# Fitting a minibinder to molybdopterin synthase

An exposed β-strand edge poses a mixed chemical problem. Its backbone offers hydrogen bonds, but a partner that pairs with it must also accommodate the greasy and charged side chains nearby. The site here, on a bacterial molybdopterin synthase catalytic subunit, is such an edge, flanked by helices and loops.

The target sequence: MTEAALDLGELLRAVQSPEHGGIACFLGTVRNHHGGREVLRLEYSAYGPMVEAECARIVAEAEARWQVAVALRHRIGRLEIGDTAVAVVAASAHRDEAFVACRHVIEELKRRVPIWKREVFADGTVEWVGSGSAGQLDSGSTGQRDSEFHVTGALGGTSR

The starting binder, 63 residues long: MEAYMFVFKDDNELWLGVANESDNEEDIVEFYEERGYVVLPDKLTVEEFAEAAEKLRKELFGN

In silico complex, binder last:
């Protein structure tokens, strides 16, 4: 996790090897909309030690399964529309493994890593979106909050 | 090393690939095109790839 802008060149150098046959990269950017509403900006936050440990486990699992080298970075703090929020780079002897590993890492990151997103909409409202094992936060439509992260109140939550 | 850059965009997600020159170029191009990627015309070094990827991100998403 970093507050600095992501440096794809640094990630590429971290996975480069004379034995590589292919490289795959995934870049996730900040969208200008959510649920049909215009988003002006957002802020990512994460619980540092647990997030870093889980990211490391995800990377190690992929490297062991497909014999790839992986670099993963997720940005935190305030981001503007179009900023790169997450980058995953995988390198391997064979290009198929690089792509499979890269996709696996980003999917597991979204599923397992507790990263919070606060979206600021054009109408001035602010909504929290949690991710990780529980997915999006409940807006309170059922009265239950089953997230492993902070639970938003009944008002201003995102839909599920 | 010089290699082709392959690009696939889906909404706010950008997938990029680079293939080693030691691979058969026709097999590499076919592999990515079958998966919906667009092949960029010029071969790139790793550092050129990083620069091209950043330019493409800015063109597609703004910053």

The binder's second strand pairs with the target strand running from I23 to T29. Its first helix lies by target R95 and F99, and its second reaches target L12, C25 and T29. All structures and binding effects here are computed, and would take experiments to confirm.

Each round makes one mutation in the reference, the best binder so far. Residues belong to the binder unless marked as the target's.

## Round 1: R57Y

Q: What happens when R57, in the second helix, becomes tyrosine?

A: The result is a predicted loss. Arginine rests against target T29 and hydrogen-bonds to target T84 and the backbone of target G82. With tyrosine, the model cannot place the binder reliably, perhaps because a rigid ring cannot reproduce those bonds.

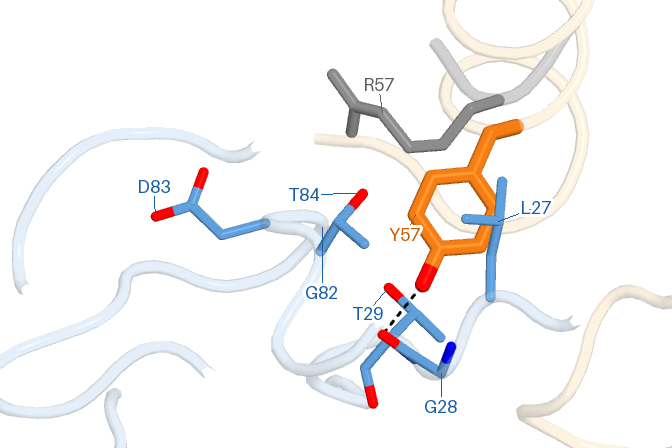
R57Y near target T29, G82 and T84, with the old side chain in gray, the new in orange and target residues in blue. Dashes in these pictures mark polar contacts in a single prediction; only those that persist from model to model count as bonds in the text.

## Round 2: R57E

Q: How does glutamate fare at the same position?

A: R57E is also less likely to bind, by the model, and yields no dependable complex. Glutamate is shorter and cannot donate a side-chain hydrogen bond to a backbone carbonyl. Both substitutions suggest that arginine's reach and donor groups matter.

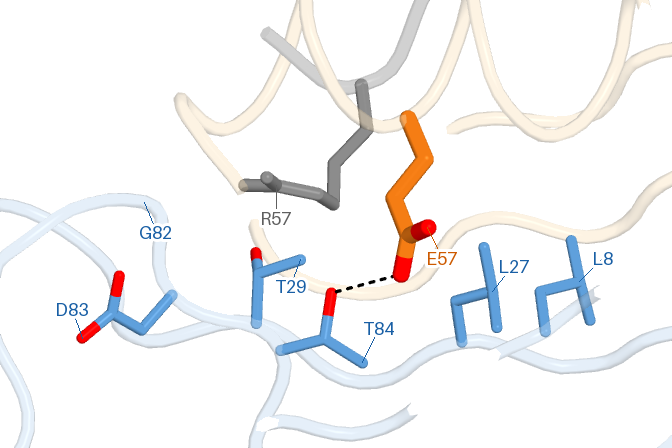
R57E beside target T29, G82, D83 and T84.

## Round 3: F61L

Q: Can leucine stand in for F61, late in the second helix?

A: F61L brings a predicted loss. Phenylalanine lies against target T29, and with leucine the binding geometry becomes uncertain. The smaller side chain may cover this end of the target strand too poorly.

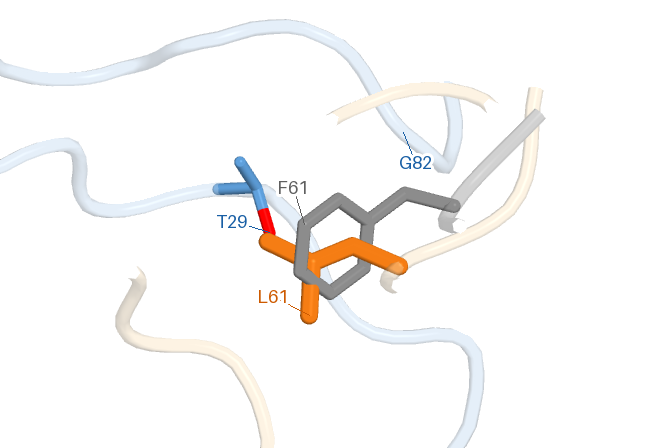
F61L with target T29 and G82.

## Round 4: N20E

Q: What does N20E do in the loop after the second strand?

A: Predicted binding is about the same. Asparagine hydrogen-bonds to the backbone of target H20 and pairs its own backbone with target G21, whereas glutamate only grazes target G21 and A93. Elsewhere, V18 gains contact with target I23 while F31 leaves target R95 and D96, so the changes may offset each other.

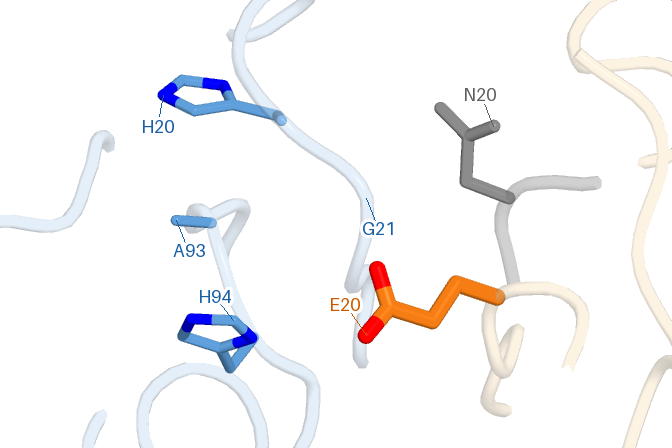
N20E among target H20, G21, A93 and H94.

## Round 5: R35K

Q: Does swapping R35 for lysine in the first helix matter?

A: The prediction hardly moves. Arginine has no lasting contact with the target here, and lysine, also positive, just brushes target D96. A salt bridge appears between E21 and target R95 without any clear benefit.

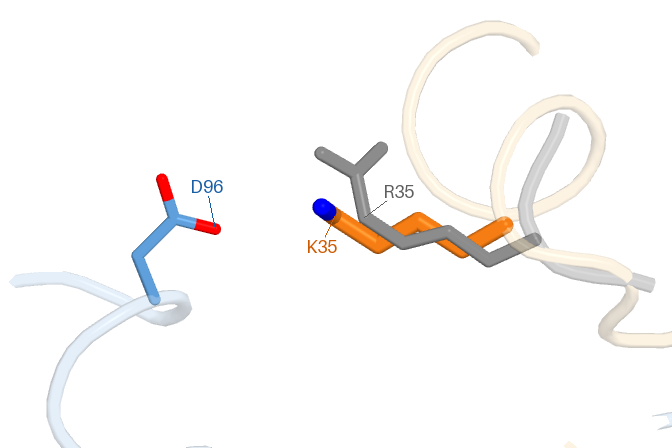
R35K near target D96, with the old binder laid onto the new pose.

## Round 6: F31Y

Q: What about adding a hydroxyl to the first helix with F31Y?

A: The variant is about as likely to bind, by the model. Phenylalanine sits against target R95 and D96, and tyrosine meets them more lightly. Close packing there apparently contributes little in this design.

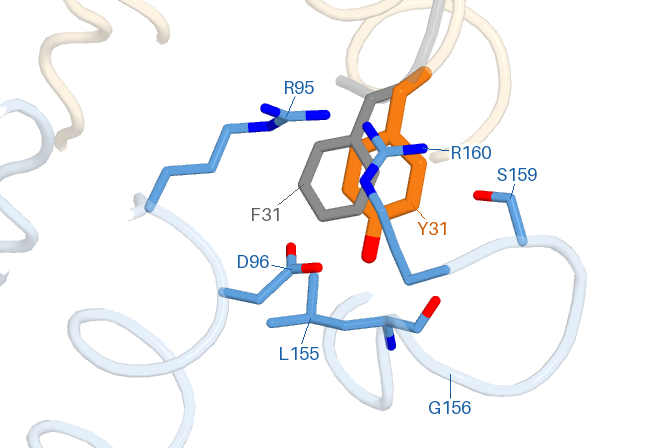
F31Y near target R95 and D96, with the old binder overlaid on the new pose.

## Round 7: A19S

Q: How does serine compare with A19, at the end of the second strand?

A: A19S is neutral in the prediction. Alanine skims target G21. With serine the binder shifts and also skims target G22 and R95, but none of these contacts is substantial.

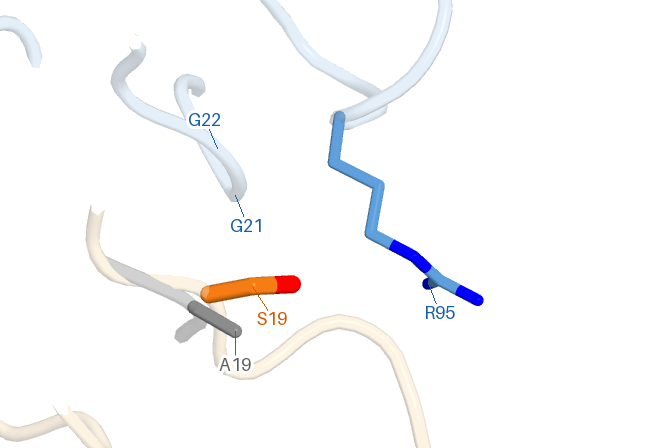
A19S beside target G21, G22 and R95.

## Round 8: I28E

Q: What follows from putting an acid in the first helix with I28E?

A: There is no clear predicted change. Glutamate keeps isoleucine's contact with target R95 and adds a salt bridge to it, while F31 loses touch with target D96. The ion pair may only repay the cost of shedding water. The starting design remains the reference.

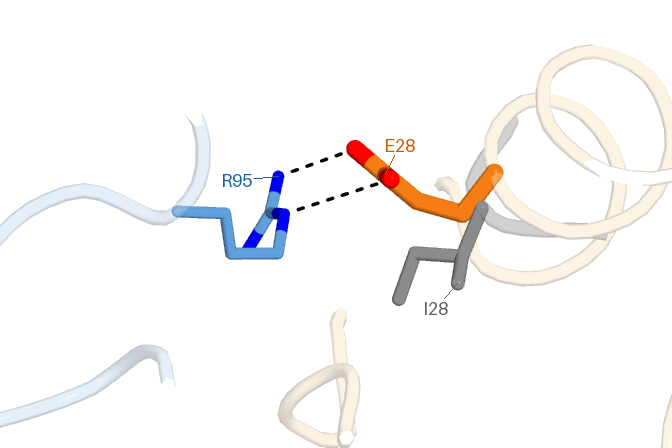
I28E and target R95, with the old binder superposed on the new pose.

## Round 9: V18L

Q: What if V18, in the second strand, grows to leucine?

A: This is a predicted gain, and the V18L variant becomes the reference. Both residues pair with the backbone of target I23, but leucine also nestles against that residue, probably thanks to its longer reach. The binder shifts, bringing M1 onto target G21 and I23, while N20 loses its backbone bond and packing with target G21.

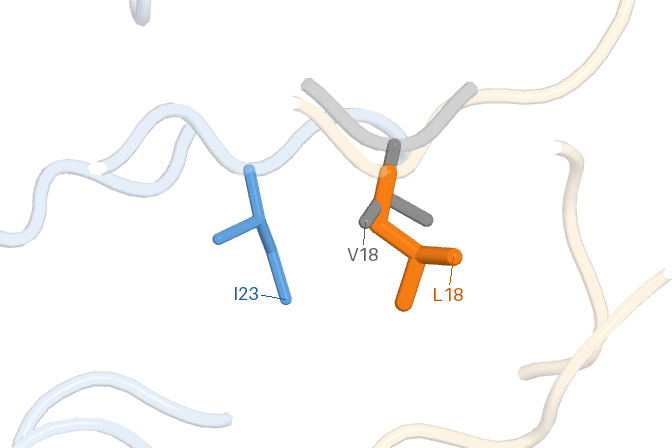
V18L and target I23, with the old binder laid onto the new pose.

## Round 10: W15Y

Q: How does tyrosine do in place of W15, midway along that strand?

A: The binder is more likely to bind, by the model, so W15Y is carried forward. Tryptophan touches target F26, C102, R103 and I106, of which tyrosine keeps F26 and R103. Meanwhile N20 regains its backbone bond to target G21, F31 meets target F99, and Y37 hydrogen-bonds to target R103. The smaller ring may let its neighbours settle closer.

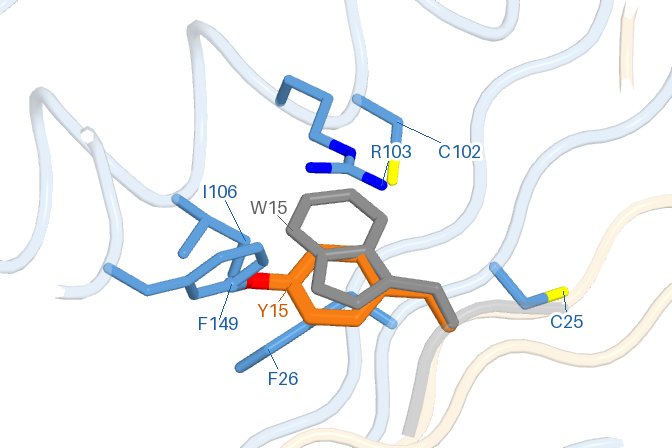
W15Y among target F26, C102, R103 and I106.

## Round 11: F8D

Q: What is the effect of F8D in the first strand?

A: The predicted loss is large, with no trustworthy complex. F8 only grazes target R103, so its contacts do not explain the result. The ring may support the binder's own fold in a way that a small, charged side chain cannot.

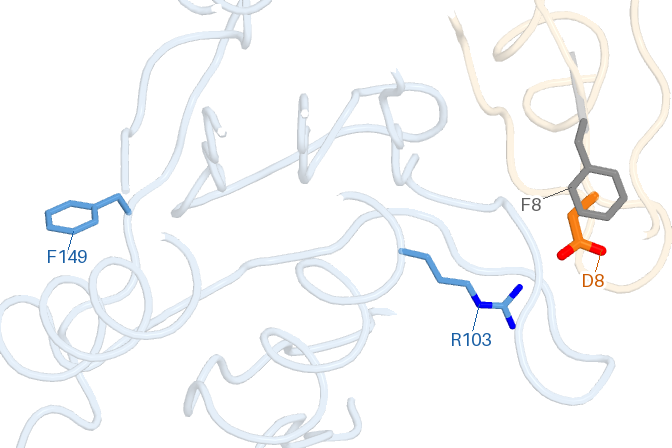
F8D with target R103 and F149.

## Round 12: L16F

Q: What does phenylalanine do at L16, in the second strand?

A: L16F is far less likely to bind, by the model. It retains leucine's backbone bond and packing with target C25 and also reaches target L27. However, L14 loses its own packing against target L27, and Y37 loses its hydrogen bond to target R103. The ring seems to crowd the interface.

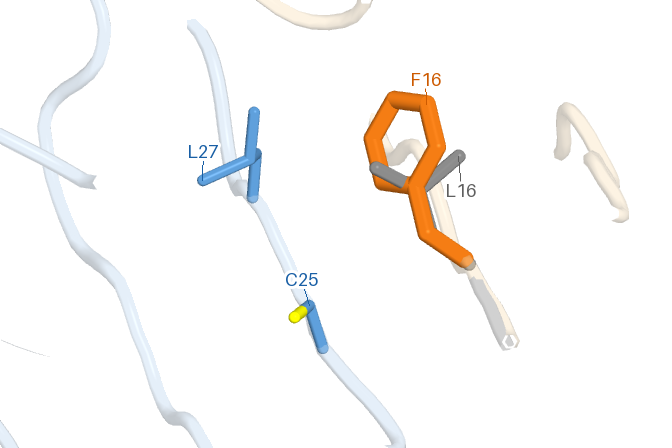
L16F beside target C25 and L27.

## Round 13: Y32T

Q: What happens when Y32, in the first helix, becomes threonine?

A: A large predicted loss follows, and the binder's placement is uncertain. In the reference, Y32 makes only glancing contact with target I23, R95 and F99, too little to explain this. Threonine is smaller and less suited to helices, so it may disturb the binder's structure.

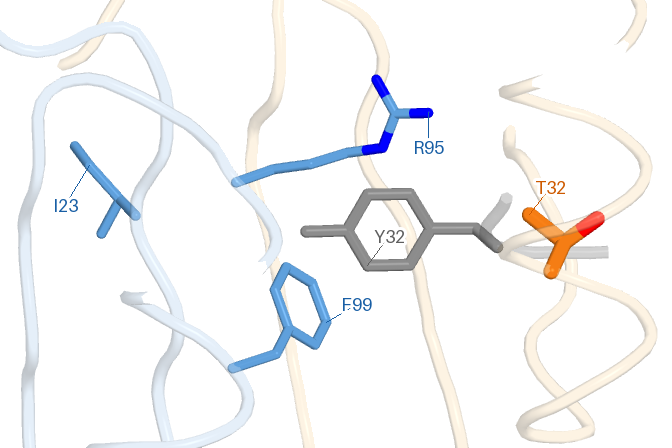
Y32T near target I23, R95 and F99.

## Round 14: L16Y

Q: Back in the second strand, how does L16Y compare?

A: It gives a large predicted loss. Leucine fits against target C25, whereas tyrosine leaves no reliable arrangement to inspect. Taken with L16F, this suggests too little room for an aromatic ring.

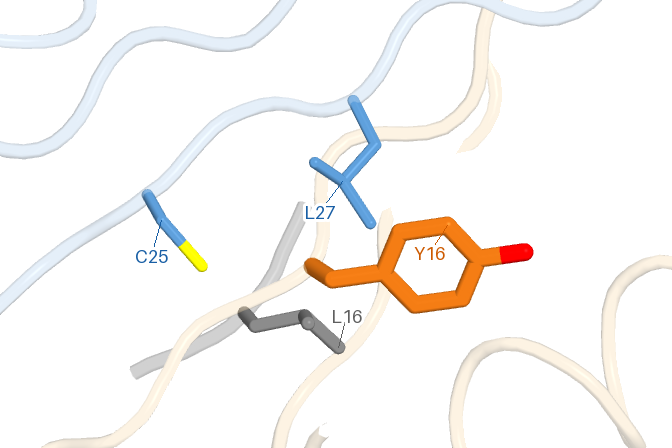
L16Y with target C25 and L27.

## Round 15: L14A

Q: What comes of trimming nearby L14 to alanine?

A: By the model, L14A is much less likely to bind. Leucine both pairs with the backbone of target L27 and leans against it. Alanine could make the same backbone bond, yet no convincing complex emerges, which implies that the hydrophobic bulk matters.

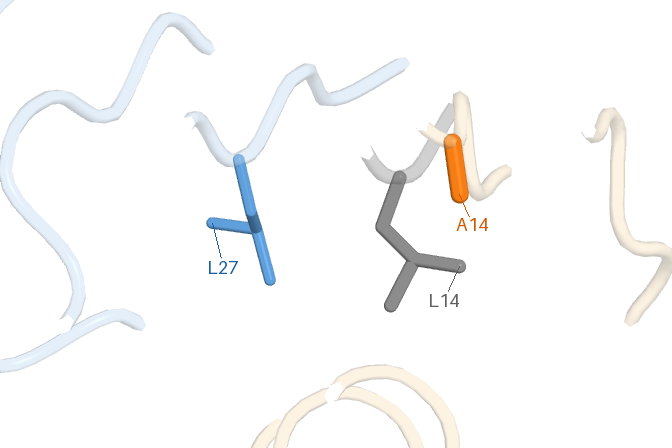
L14A beside target L27.

## Round 16: E21D

Q: Does shortening loop residue E21 to aspartate change anything?

A: E21D delivers a predicted gain and joins the reference. Like glutamate, aspartate contacts target H94 and R95, making a salt bridge to that arginine and a hydrogen bond to its backbone. It adds packing and a backbone-to-backbone bond with target G21. The shorter acid plausibly draws the loop closer.

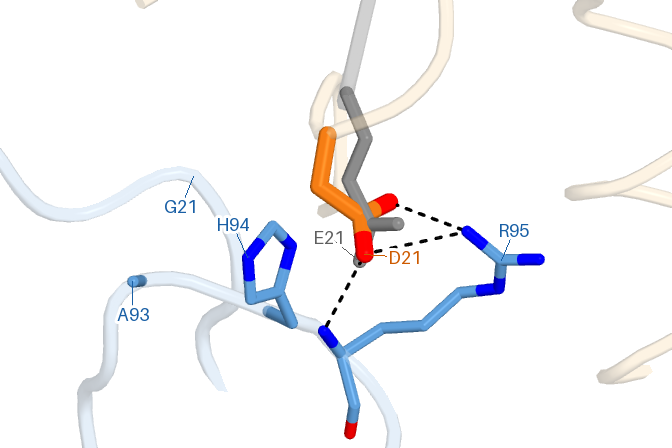
E21D among target G21, A93, H94 and R95.

## Round 17: D11L

Q: What about D11L, in the loop before the second strand?

A: Predicted binding stays about level, and the reference stands. Aspartate's salt bridge with target R31 disappears, and leucine finds no steady partner. That ion pair probably adds little.

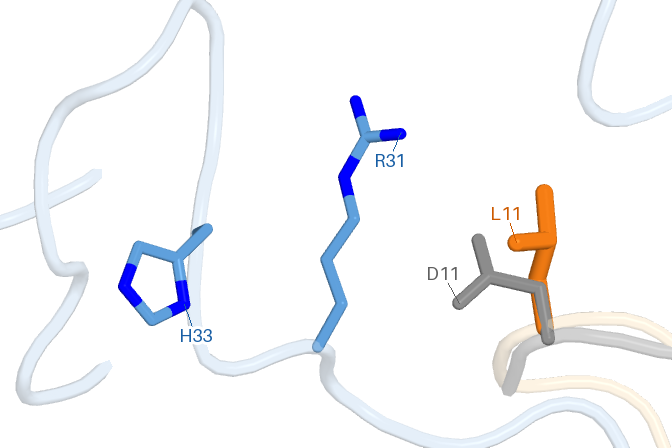
D11L near target R31 and H33.

## Round 18: L18R

Q: How does arginine fare at L18, in the second strand?

A: L18R is about as likely to bind, by the model, and leucine stays. Arginine preserves the backbone bond and packing with target I23, although M1 loses contact with target G21 and I23, and V46 with target I23. Its long hydrocarbon stem may supply the reach that leucine has and valine lacks.

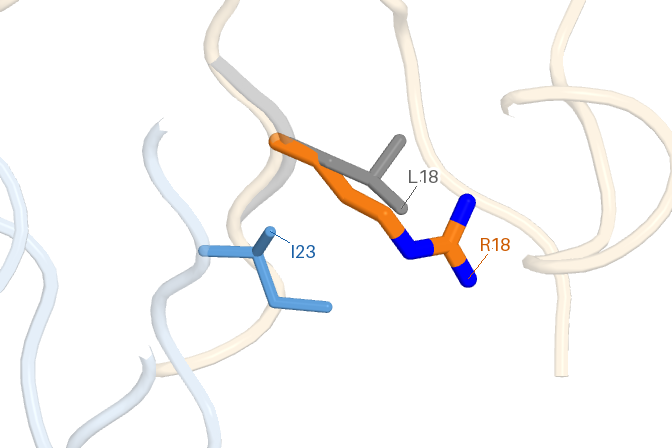
L18R beside target I23.

## What this target wants from a binder

The best design carries V18L, W15Y and E21D. It shows a large predicted gain over the start, and its interface is modelled with confidence.

Its sequence: MEAYMFVFKDDNELYLGLANDSDNEEDIVEFYEERGYVVLPDKLTVEEFAEAAEKLRKELFGN

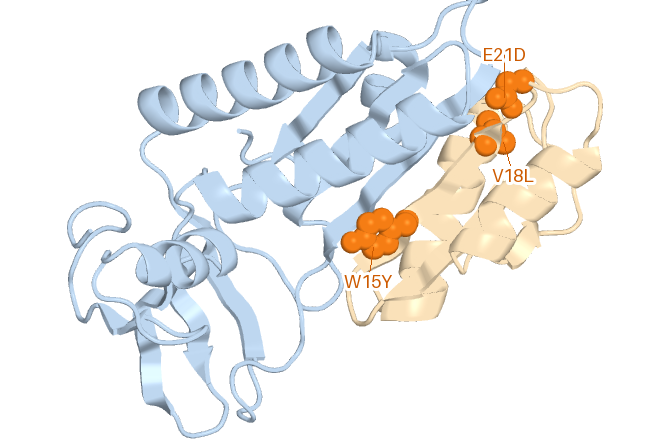
The final complex, with the target in pale blue, the binder in pale orange and the side chains changed by W15Y, V18L and E21D as orange spheres.

The predictions favor a backbone ladder in which N12, L14, L16 and L18 pair with target T29, L27, C25 and I23. Side-chain size matters along it: leucine over alanine at 14, tyrosine over tryptophan at 15, leucine over an aromatic ring at 16, and something longer than valine at 18.

At one end of the ladder, they favor a short acid at 21, which engages target R95 while its backbone meets target G21. At the other, they favor arginine at 57, bonding to target G82 and T84, and phenylalanine at 61 against target T29.

The model argues against replacing the aromatic F8 and Y32 with small polar residues, even though their target contacts are light. It also gives little reason to chase salt bridges alone, since adding one at 28 or removing one at 11 leaves predicted binding about where it was.